Researcher: This site mixes oily side chains with charges of both signs, so a binder must cover the former while accommodating the latter. The target is a nuclear transport factor 2 family protein from Kangiella, and the binder is a nanobody.

Target: MSKTELSELKLNQLTPEQRLKITQDIVDDLVRALNVGNYSLVWRYFSDEFTKTMGAAEFSSLHQKVTNQYQKLRVQEQTSSRLKDGNLFEQWLISTDSSQTLSLSLELTAVKEFLVIENLSLDKA

Starting nanobody: DVQLQESGGGLVQAGGSLRLSCAASGSILDLLAVGWWRQAPGKEREFVARIIHKHVTELADSVKGRFTISIDSAENTLALQMNRLKPEDTAVYYCFARVKGDYWGQGTQVTVSS

Here is the predicted structure of the unmutated complex.
């Protein structure tokens, strides 16, 4: 029904403060979903391409692996945010109930009006 | 499966104000892009205002300074405050949301008399 998409979201038009607010919300929802294994909390953030390899079953497996090894995850802070060629690469520090701290890496891009996750990984920090 | 219902339209004199509301069937904070479009008779539907990711607000040039878009999370509604209305603002106003798919309300008529 849209006759034109006059204002597609462009990553270079967001201020760093706007980007942080948006990606903070995404990371908070992602970590909450990982702790409880609830794909419905995050599927709206995943690009169509990423959902081909990170669907509900794959997310449930990730939840089980992560919580079995680290128990509860908590978002701490963004450690980097880098815009390159229309893609946003971010790293976030994640604390756990184990003694391990993790780094959440996100690759995001703009699709129409919003940011979507193209890839994610959790690694030891 | 997002259902949207507009309210607040009506007849107003030029220079007057109206406030439109849009109720959503689920949490409005879970909608990634929410906004307002309008369609005058014989014209194509045109963008009015939107909020993207709760934190980016955009307005069409023709309404900047006169219209304000906001989310009322307590009422779970999207609002459009329209001030200093002009006859050219006369249109059916549609609430719009995008979450993977596009969702539209049925529209509410705003008529601005000279």
């Amino acid at each position: 029904m849209s006759k034109t998409e006059l204002s597609e979201l462009k990553l270079n038009q967001l201020t760093p403060e706007q980007r942080l607010k948006i990606t903070q919300d995404i990371v908070d929802d992602l970590v909450r979903a990982l702790n409880v294994g609830n794909y419905s909390l995050v599927w709206r953030y995943f690009s169509d391409e990423f959902t081909k390899t990170m669907g509900a079953a794959e997310f449930s497996s990730l939840h089980q692996k992560v919580t079995n090894q680290y128990q509860k995850l908590r978002v701490q802070e963004q450690t980097s945010s880098r815009l390159k060629d229309g893609n946003l690469f971010e790293q976030w520090l994640i604390s756990t109930d184990s003694s391990q701290t993790l780094s959440l890496s996100l690759e995001l891009t703009a699709v129409k009006e919003f940011l979507v996750i193209e890839n994610l990984s959790l690694d030891k920090a | 499966d997002v259902q949207l219902q507009e309210s607040g339209g009506g007849l107003v004199q030029a220079g007057g104000s109206l406030r439109l509301s849009c109720a959503a069937s689920g949490s409005i904070l879970d909608l990634l892009a929410v906004g307002w479009w309008r369609q005058a008779p014989g014209k194509e539907r045109e963008f009015v205002a939107r909020i993207i990711h709760k934190h980016v607000t955009e307005l069409a040039d023709s309404v900047k300074g006169r219209f304000t878009i906001s989310i009322d999370s307590a009422e779970n509604t999207l609002a459009l405050q329209m001030n200093r209305l002009k006859p050219e603002d006369t249109a059916v106003y549609y609430c719009f949301a995008r979450v993977k798919g596009d969702y539209w309300g049925q529209g509410t008529q705003v008529t601005v008399s000279s």

Modeller: All structures and binding outcomes here are computational predictions, not measurements. Numbering runs sequentially along each chain, not by an antibody scheme. Each step makes one or more swaps in the parent sequence, the best nanobody so far.

Researcher: What does R98D do? In CDR3, Arg98 touches target Phe114 and salt-bridges Glu113, but lies near positive Lys112.

Modeller: It ranks better and becomes the parent. Asp98 keeps the Phe114 contact, though it now has a like charge nearby in Glu113. Relieving the repulsion from Lys112 may outweigh that cost.

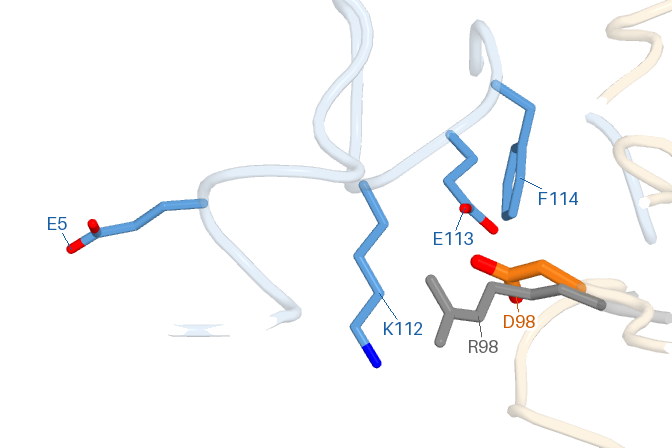
R98D, with the old side chain gray, the new one orange, and target Lys112, Glu113 and Phe114 blue. Here and below, any dashes link polar atoms that lie close in one sampled model; the text counts only contacts that most of the models share.

Researcher: And L32I+A33S in CDR1? Leu32 rests against target Arg44, Tyr45 and Phe114, and Ala33 against Glu113.

Modeller: The pair scores about level with the parent, which stays. Both new residues keep those partners, while contacts gained with target Leu6 may offset losses at Leu14 and Gln18.

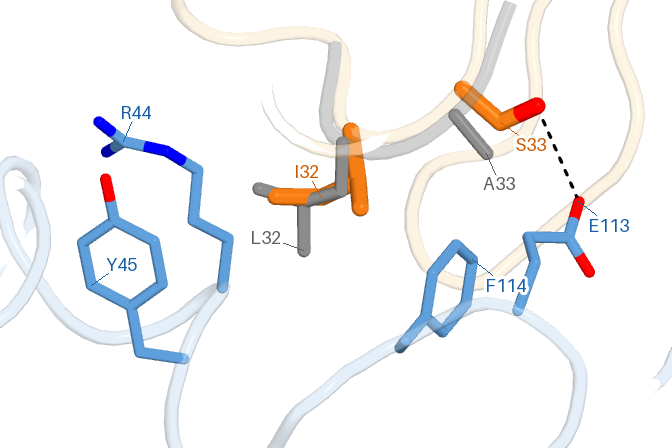
L32I+A33S beside target Arg44, Tyr45, Glu113 and Phe114.

Researcher: What about I52A+V56T in CDR2? Ile52 meets target Leu9, and Val56 meets Leu14 and Gln18.

Modeller: It ranks far worse, with no reliable binding geometry. One swap shrinks a hydrophobic side chain and the other adds polarity, and either could be responsible.

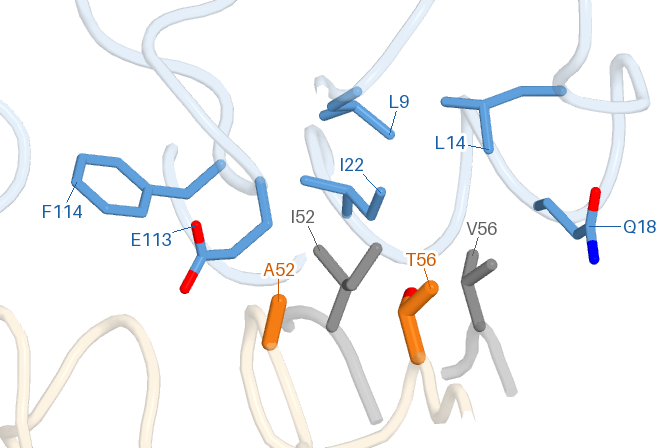
I52A+V56T near target Leu9, Leu14, Gln18 and Ile22.

Researcher: R50E reverses a CDR2 charge. Arg50 lies against target Ser7 and hydrogen-bonds to its backbone.

Modeller: Predicted affinity is lower, so arginine stays. Glu50 loses Ser7 and sits near target Glu113, where the two acids probably repel.

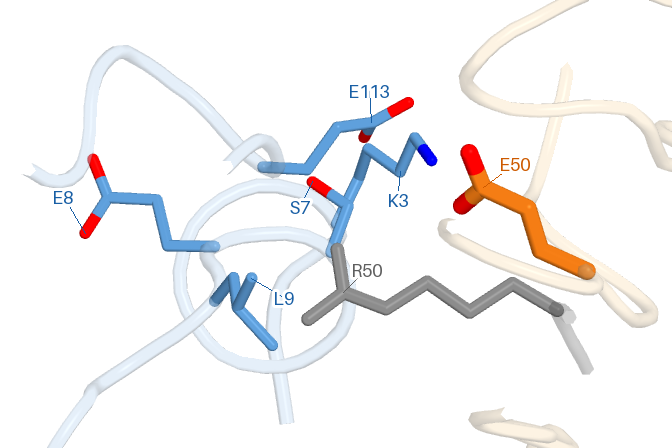
R50E with target Ser7 and Glu113.

Researcher: How does H55T fare? This CDR2 histidine contacts Lys21, Ile22 and Asp25 on a target helix, hydrogen-bonding to Asp25.

Modeller: It underperforms in silico and is dropped. Thr55 touches only Lys21, apparently too short to reach the aspartate.

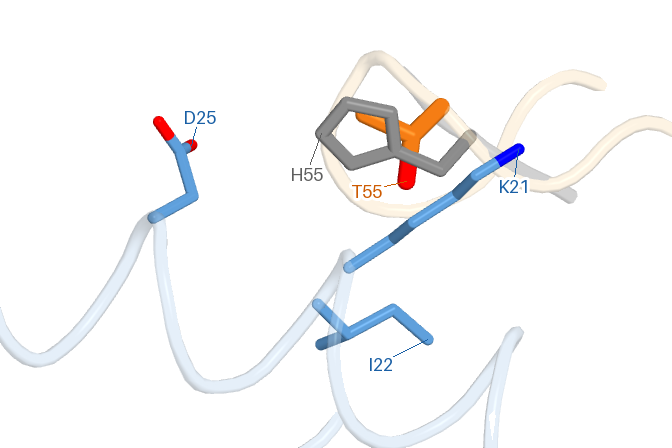
H55T facing target Lys21, Ile22 and Asp25.

Researcher: And K100I in CDR3? Lys100 lies along target Trp43 and Arg44, hydrogen-bonds to the Phe46 backbone and salt-bridges Asp48.

Modeller: It scores far below the parent, and its placement becomes uncertain. Isoleucine has no amine for either polar interaction, which likely explains the loss.

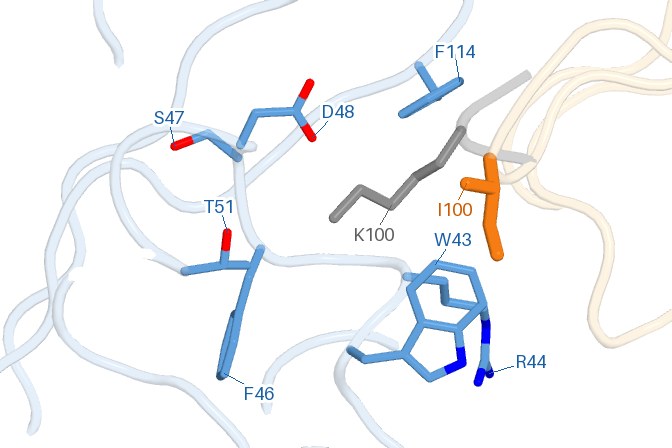
K100I overlaid on the parent's pose, with target Trp43, Arg44, Phe46 and Asp48.

Researcher: What happens with F96H? Phe96, in CDR3, only grazes target Glu113.

Modeller: This step ranks better and is carried forward. His96 is just as marginally in contact. A more polar ring may suit the acidic neighbor, but the contacts offer no clear explanation.

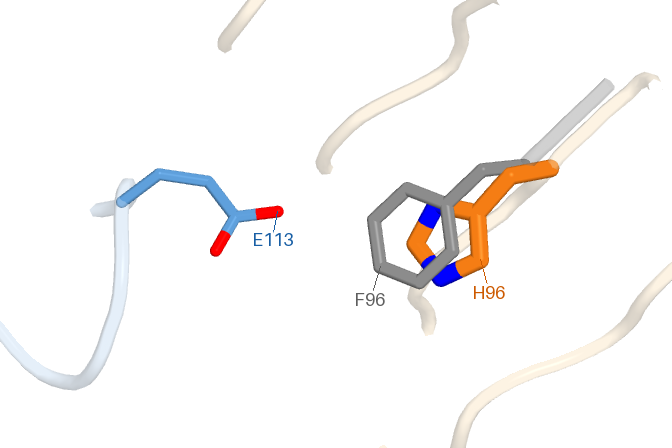
F96H near target Glu113.

Researcher: Take L31F+H53M+V99M. Leu31 in CDR1 has no consistent partner. His53 in CDR2 touches target Ile22, Phe114 and Leu115, hydrogen-bonding to the Leu115 backbone. Val99 in CDR3 meets Trp43 and Arg44.

Modeller: The trio is predicted to stabilize the complex and becomes the parent. Met53 gives up the hydrogen bond but adds target Ile26 and Tyr45. Phe31 still lacks a steady partner, and Met99 keeps the same two. Flexible methionine plausibly fills the hydrophobic pocket around 53 better, though this step cannot apportion credit.

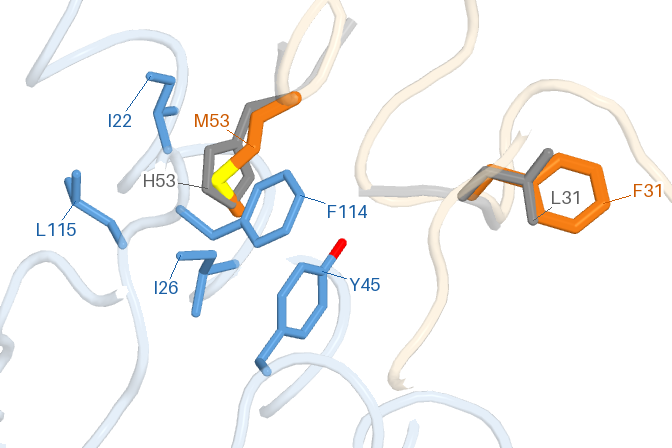
H53M and L31F, with target Ile22, Ile26, Tyr45, Phe114 and Leu115.

Researcher: What of D30Y+A33K+M53L? The backbone of Asp30 in CDR1 hydrogen-bonds to target Arg44, Ala33 now touches Phe114, and Met53 occupies that pocket.

Modeller: Predicted affinity is far lower, and no dependable pose emerges. Larger residues at 30 and 33 or branching at 53 could each spoil the fit.

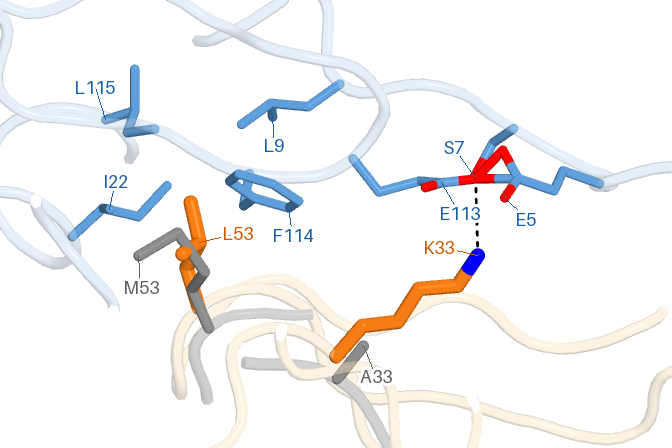
M53L and A33K near target Ile22, Glu113, Phe114 and Leu115.

Researcher: And R50H? In this parent, Arg50 salt-bridges target Glu113.

Modeller: The ranking is essentially unchanged, and arginine is retained. His50 makes no lasting target contact, so the bridge seems dispensable, even though an acid here is unfavorable.

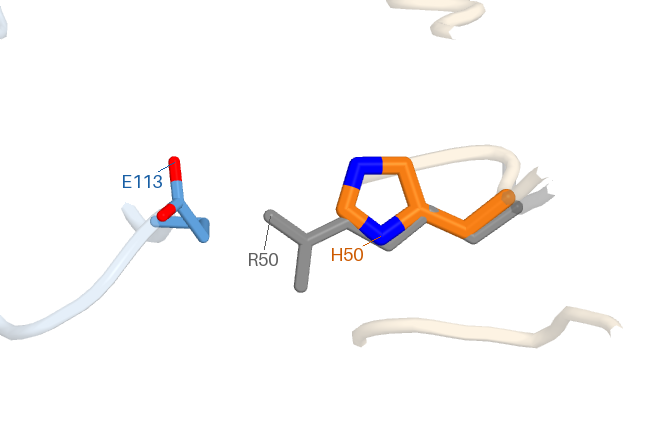
R50H beside target Glu113.

Researcher: How about D30E+V56T? Asp30 has its backbone bond to target Arg44, while Val56 only brushes Leu14, Gln18 and Ile22.

Modeller: It underperforms badly in silico, with no trustworthy pose. The earlier step containing Thr56 fares the same way, which casts suspicion on that residue, but neither step isolates it.

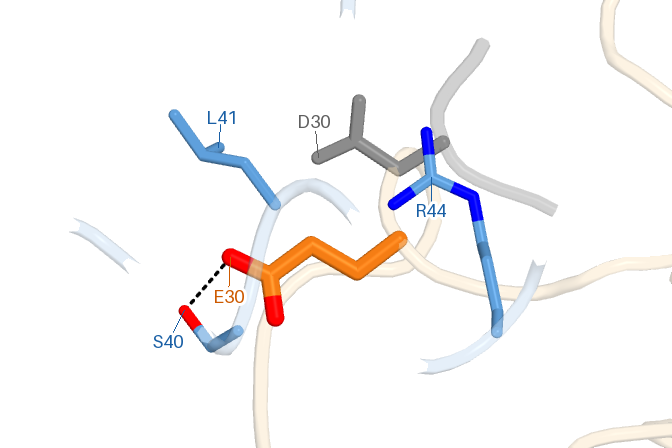
D30E near target Ser40, Leu41 and Arg44.

Researcher: D30I+L32I+A33F alters three CDR1 residues that together contact target Arg44, Tyr45 and Phe114. What follows?

Modeller: It ranks far worse, and the prediction cannot place it with confidence. Phenylalanine may crowd the space at 33, but the other swaps remain suspects too.

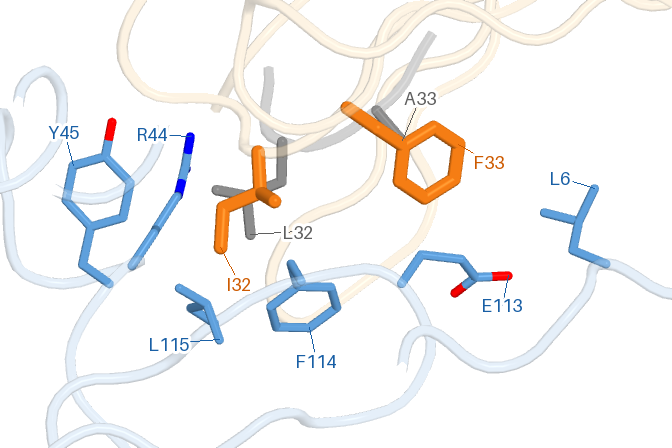
L32I and A33F with target Arg44, Tyr45, Glu113 and Phe114.

Researcher: And L32I alone, where leucine touches target Arg44, Tyr45 and Phe114?

Modeller: That is predicted to destabilize the complex sharply. Ile32 loses Tyr45, and the parent's salt bridge from Asp98 to target Lys112 disappears. Branching nearer the backbone may shift the loop. Yet isoleucine is tolerated alongside A33S in an earlier parent, so the penalty seems to depend on its surroundings.

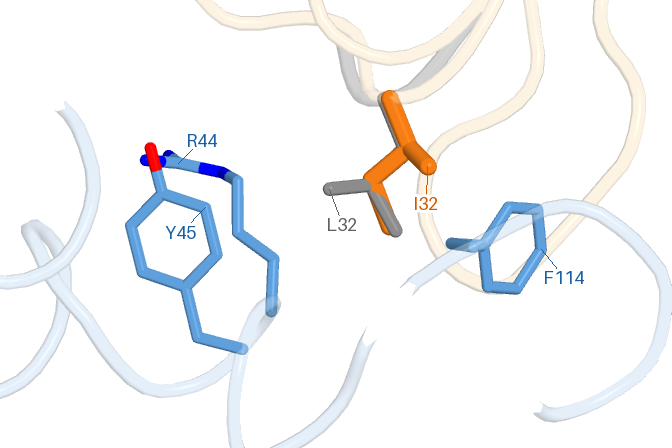
L32I against target Arg44, Tyr45 and Phe114.

Researcher: What about M53F? Met53 contacts target Ile22, Ile26, Tyr45, Phe114 and Leu115.

Modeller: It scores far below the parent, without a credible docking arrangement. Hydrophobicity alone appears insufficient: a rigid ring larger than the original histidine's may not fit.

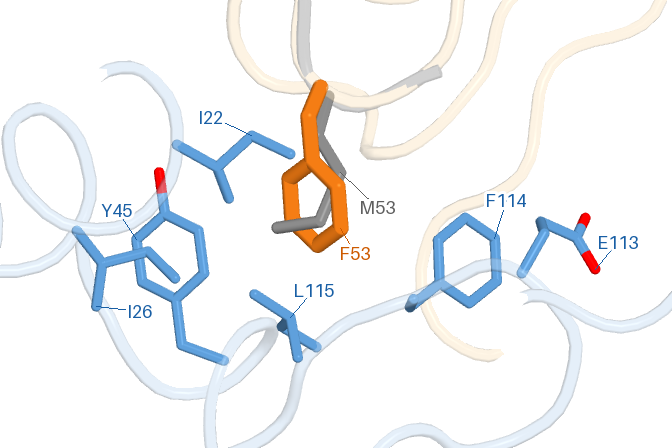
M53F among target Ile22, Ile26, Tyr45, Phe114 and Leu115.

Researcher: And V56F, where valine skims target Leu14, Gln18 and Ile22?

Modeller: Predicted affinity falls steeply, so valine stays. Phe56 engages all three, but Met53 loses target Ile26 and His55 loses Ile22. The added bulk may push CDR2 out of its seat.

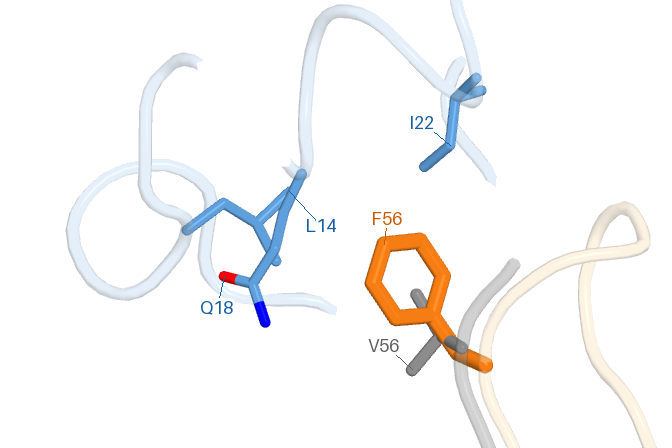
V56F with target Leu14, Gln18 and Ile22.

Researcher: How does A33V+R50K compare? Ala33 touches target Phe114, and Arg50 pairs with Glu113.

Modeller: It outperforms the parent in silico and replaces it. Val33 and Lys50 keep those interactions, and binder Asp102 gains a salt bridge to target Lys112, although some Trp43 contact is lost. Valine may fit more snugly against Phe114, but either swap could supply the gain.

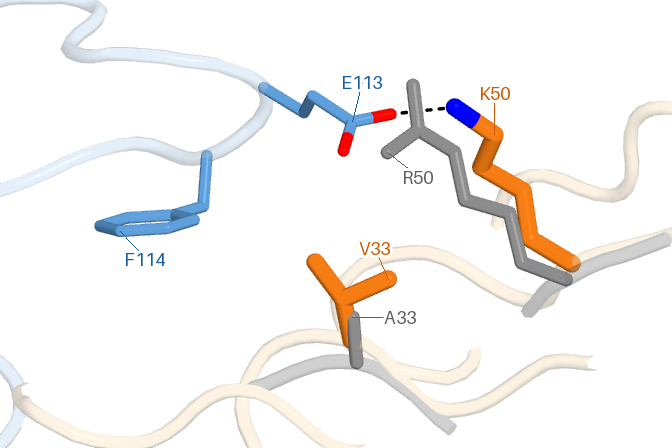
A33V+R50K beside target Glu113 and Phe114.

Researcher: What does I52H do? Ile52 now rests against target Glu113.

Modeller: It ranks far worse and is not kept. His52 still touches Glu113, but Lys50 no longer packs against it, and Met53 loses target Ile26. The polar ring probably disturbs how its neighbors sit.

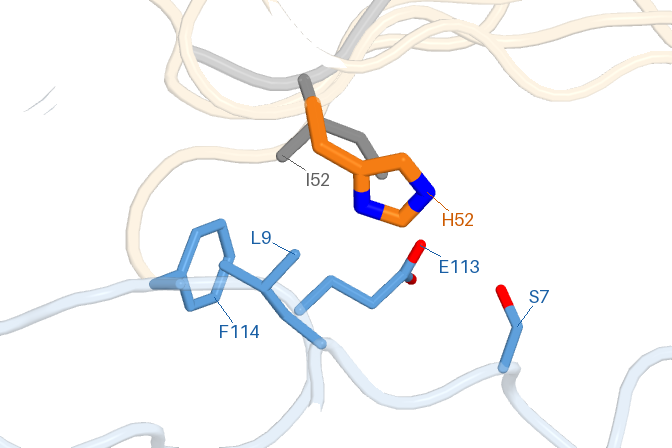
I52H near target Leu9, Glu113 and Phe114.

Researcher: Which design comes out best overall?

Modeller: The one carrying L31F+A33V+R50K+H53M+F96H+R98D+V99M. It ranks far better than the start, with a confidently predicted interface.

Final nanobody: DVQLQESGGGLVQAGGSLRLSCAASGSILDFLVVGWWRQAPGKEREFVAKIIMKHVTELADSVKGRFTISIDSAENTLALQMNRLKPEDTAVYYCHADMKGDYWGQGTQVTVSS

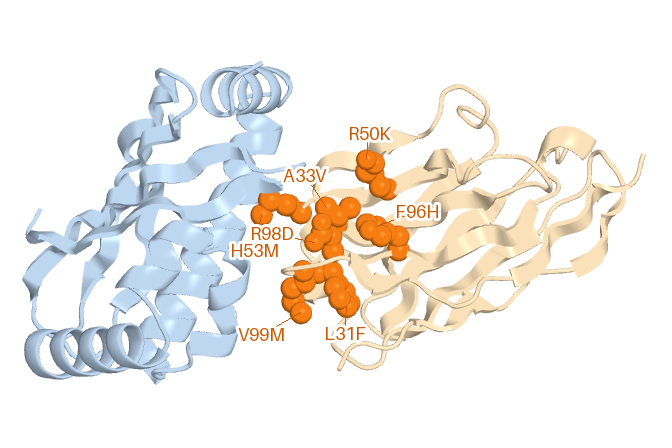
The final complex, with the target pale blue, the binder pale orange and the side chains changed from the start as orange spheres.

Researcher: So what does this target want from a binder?

Modeller: The predictions favor closely fitted hydrophobic residues around target Phe114: the binder's flexible Met53 reaching Ile22, Ile26, Tyr45 and Leu115, with its Leu32 and compact Val33 alongside. Binder positions 52 and 56 do best with their original isoleucine and valine.

Around that core, the predictions favor complementary polar groups: binder Lys100 for target Asp48 and the Phe46 backbone, His55 and Lys54 for Asp25, and Asp98 and Asp102 for Lys112. Binder Asp30 keeps its backbone bond to Arg44, while position 50, facing Glu113, accepts lysine, arginine or histidine.

They disfavor an acid at 50, phenylalanine at 53 or 56, histidine at 52, isoleucine at 32 as a lone swap, and losing histidine at 55 or lysine at 100.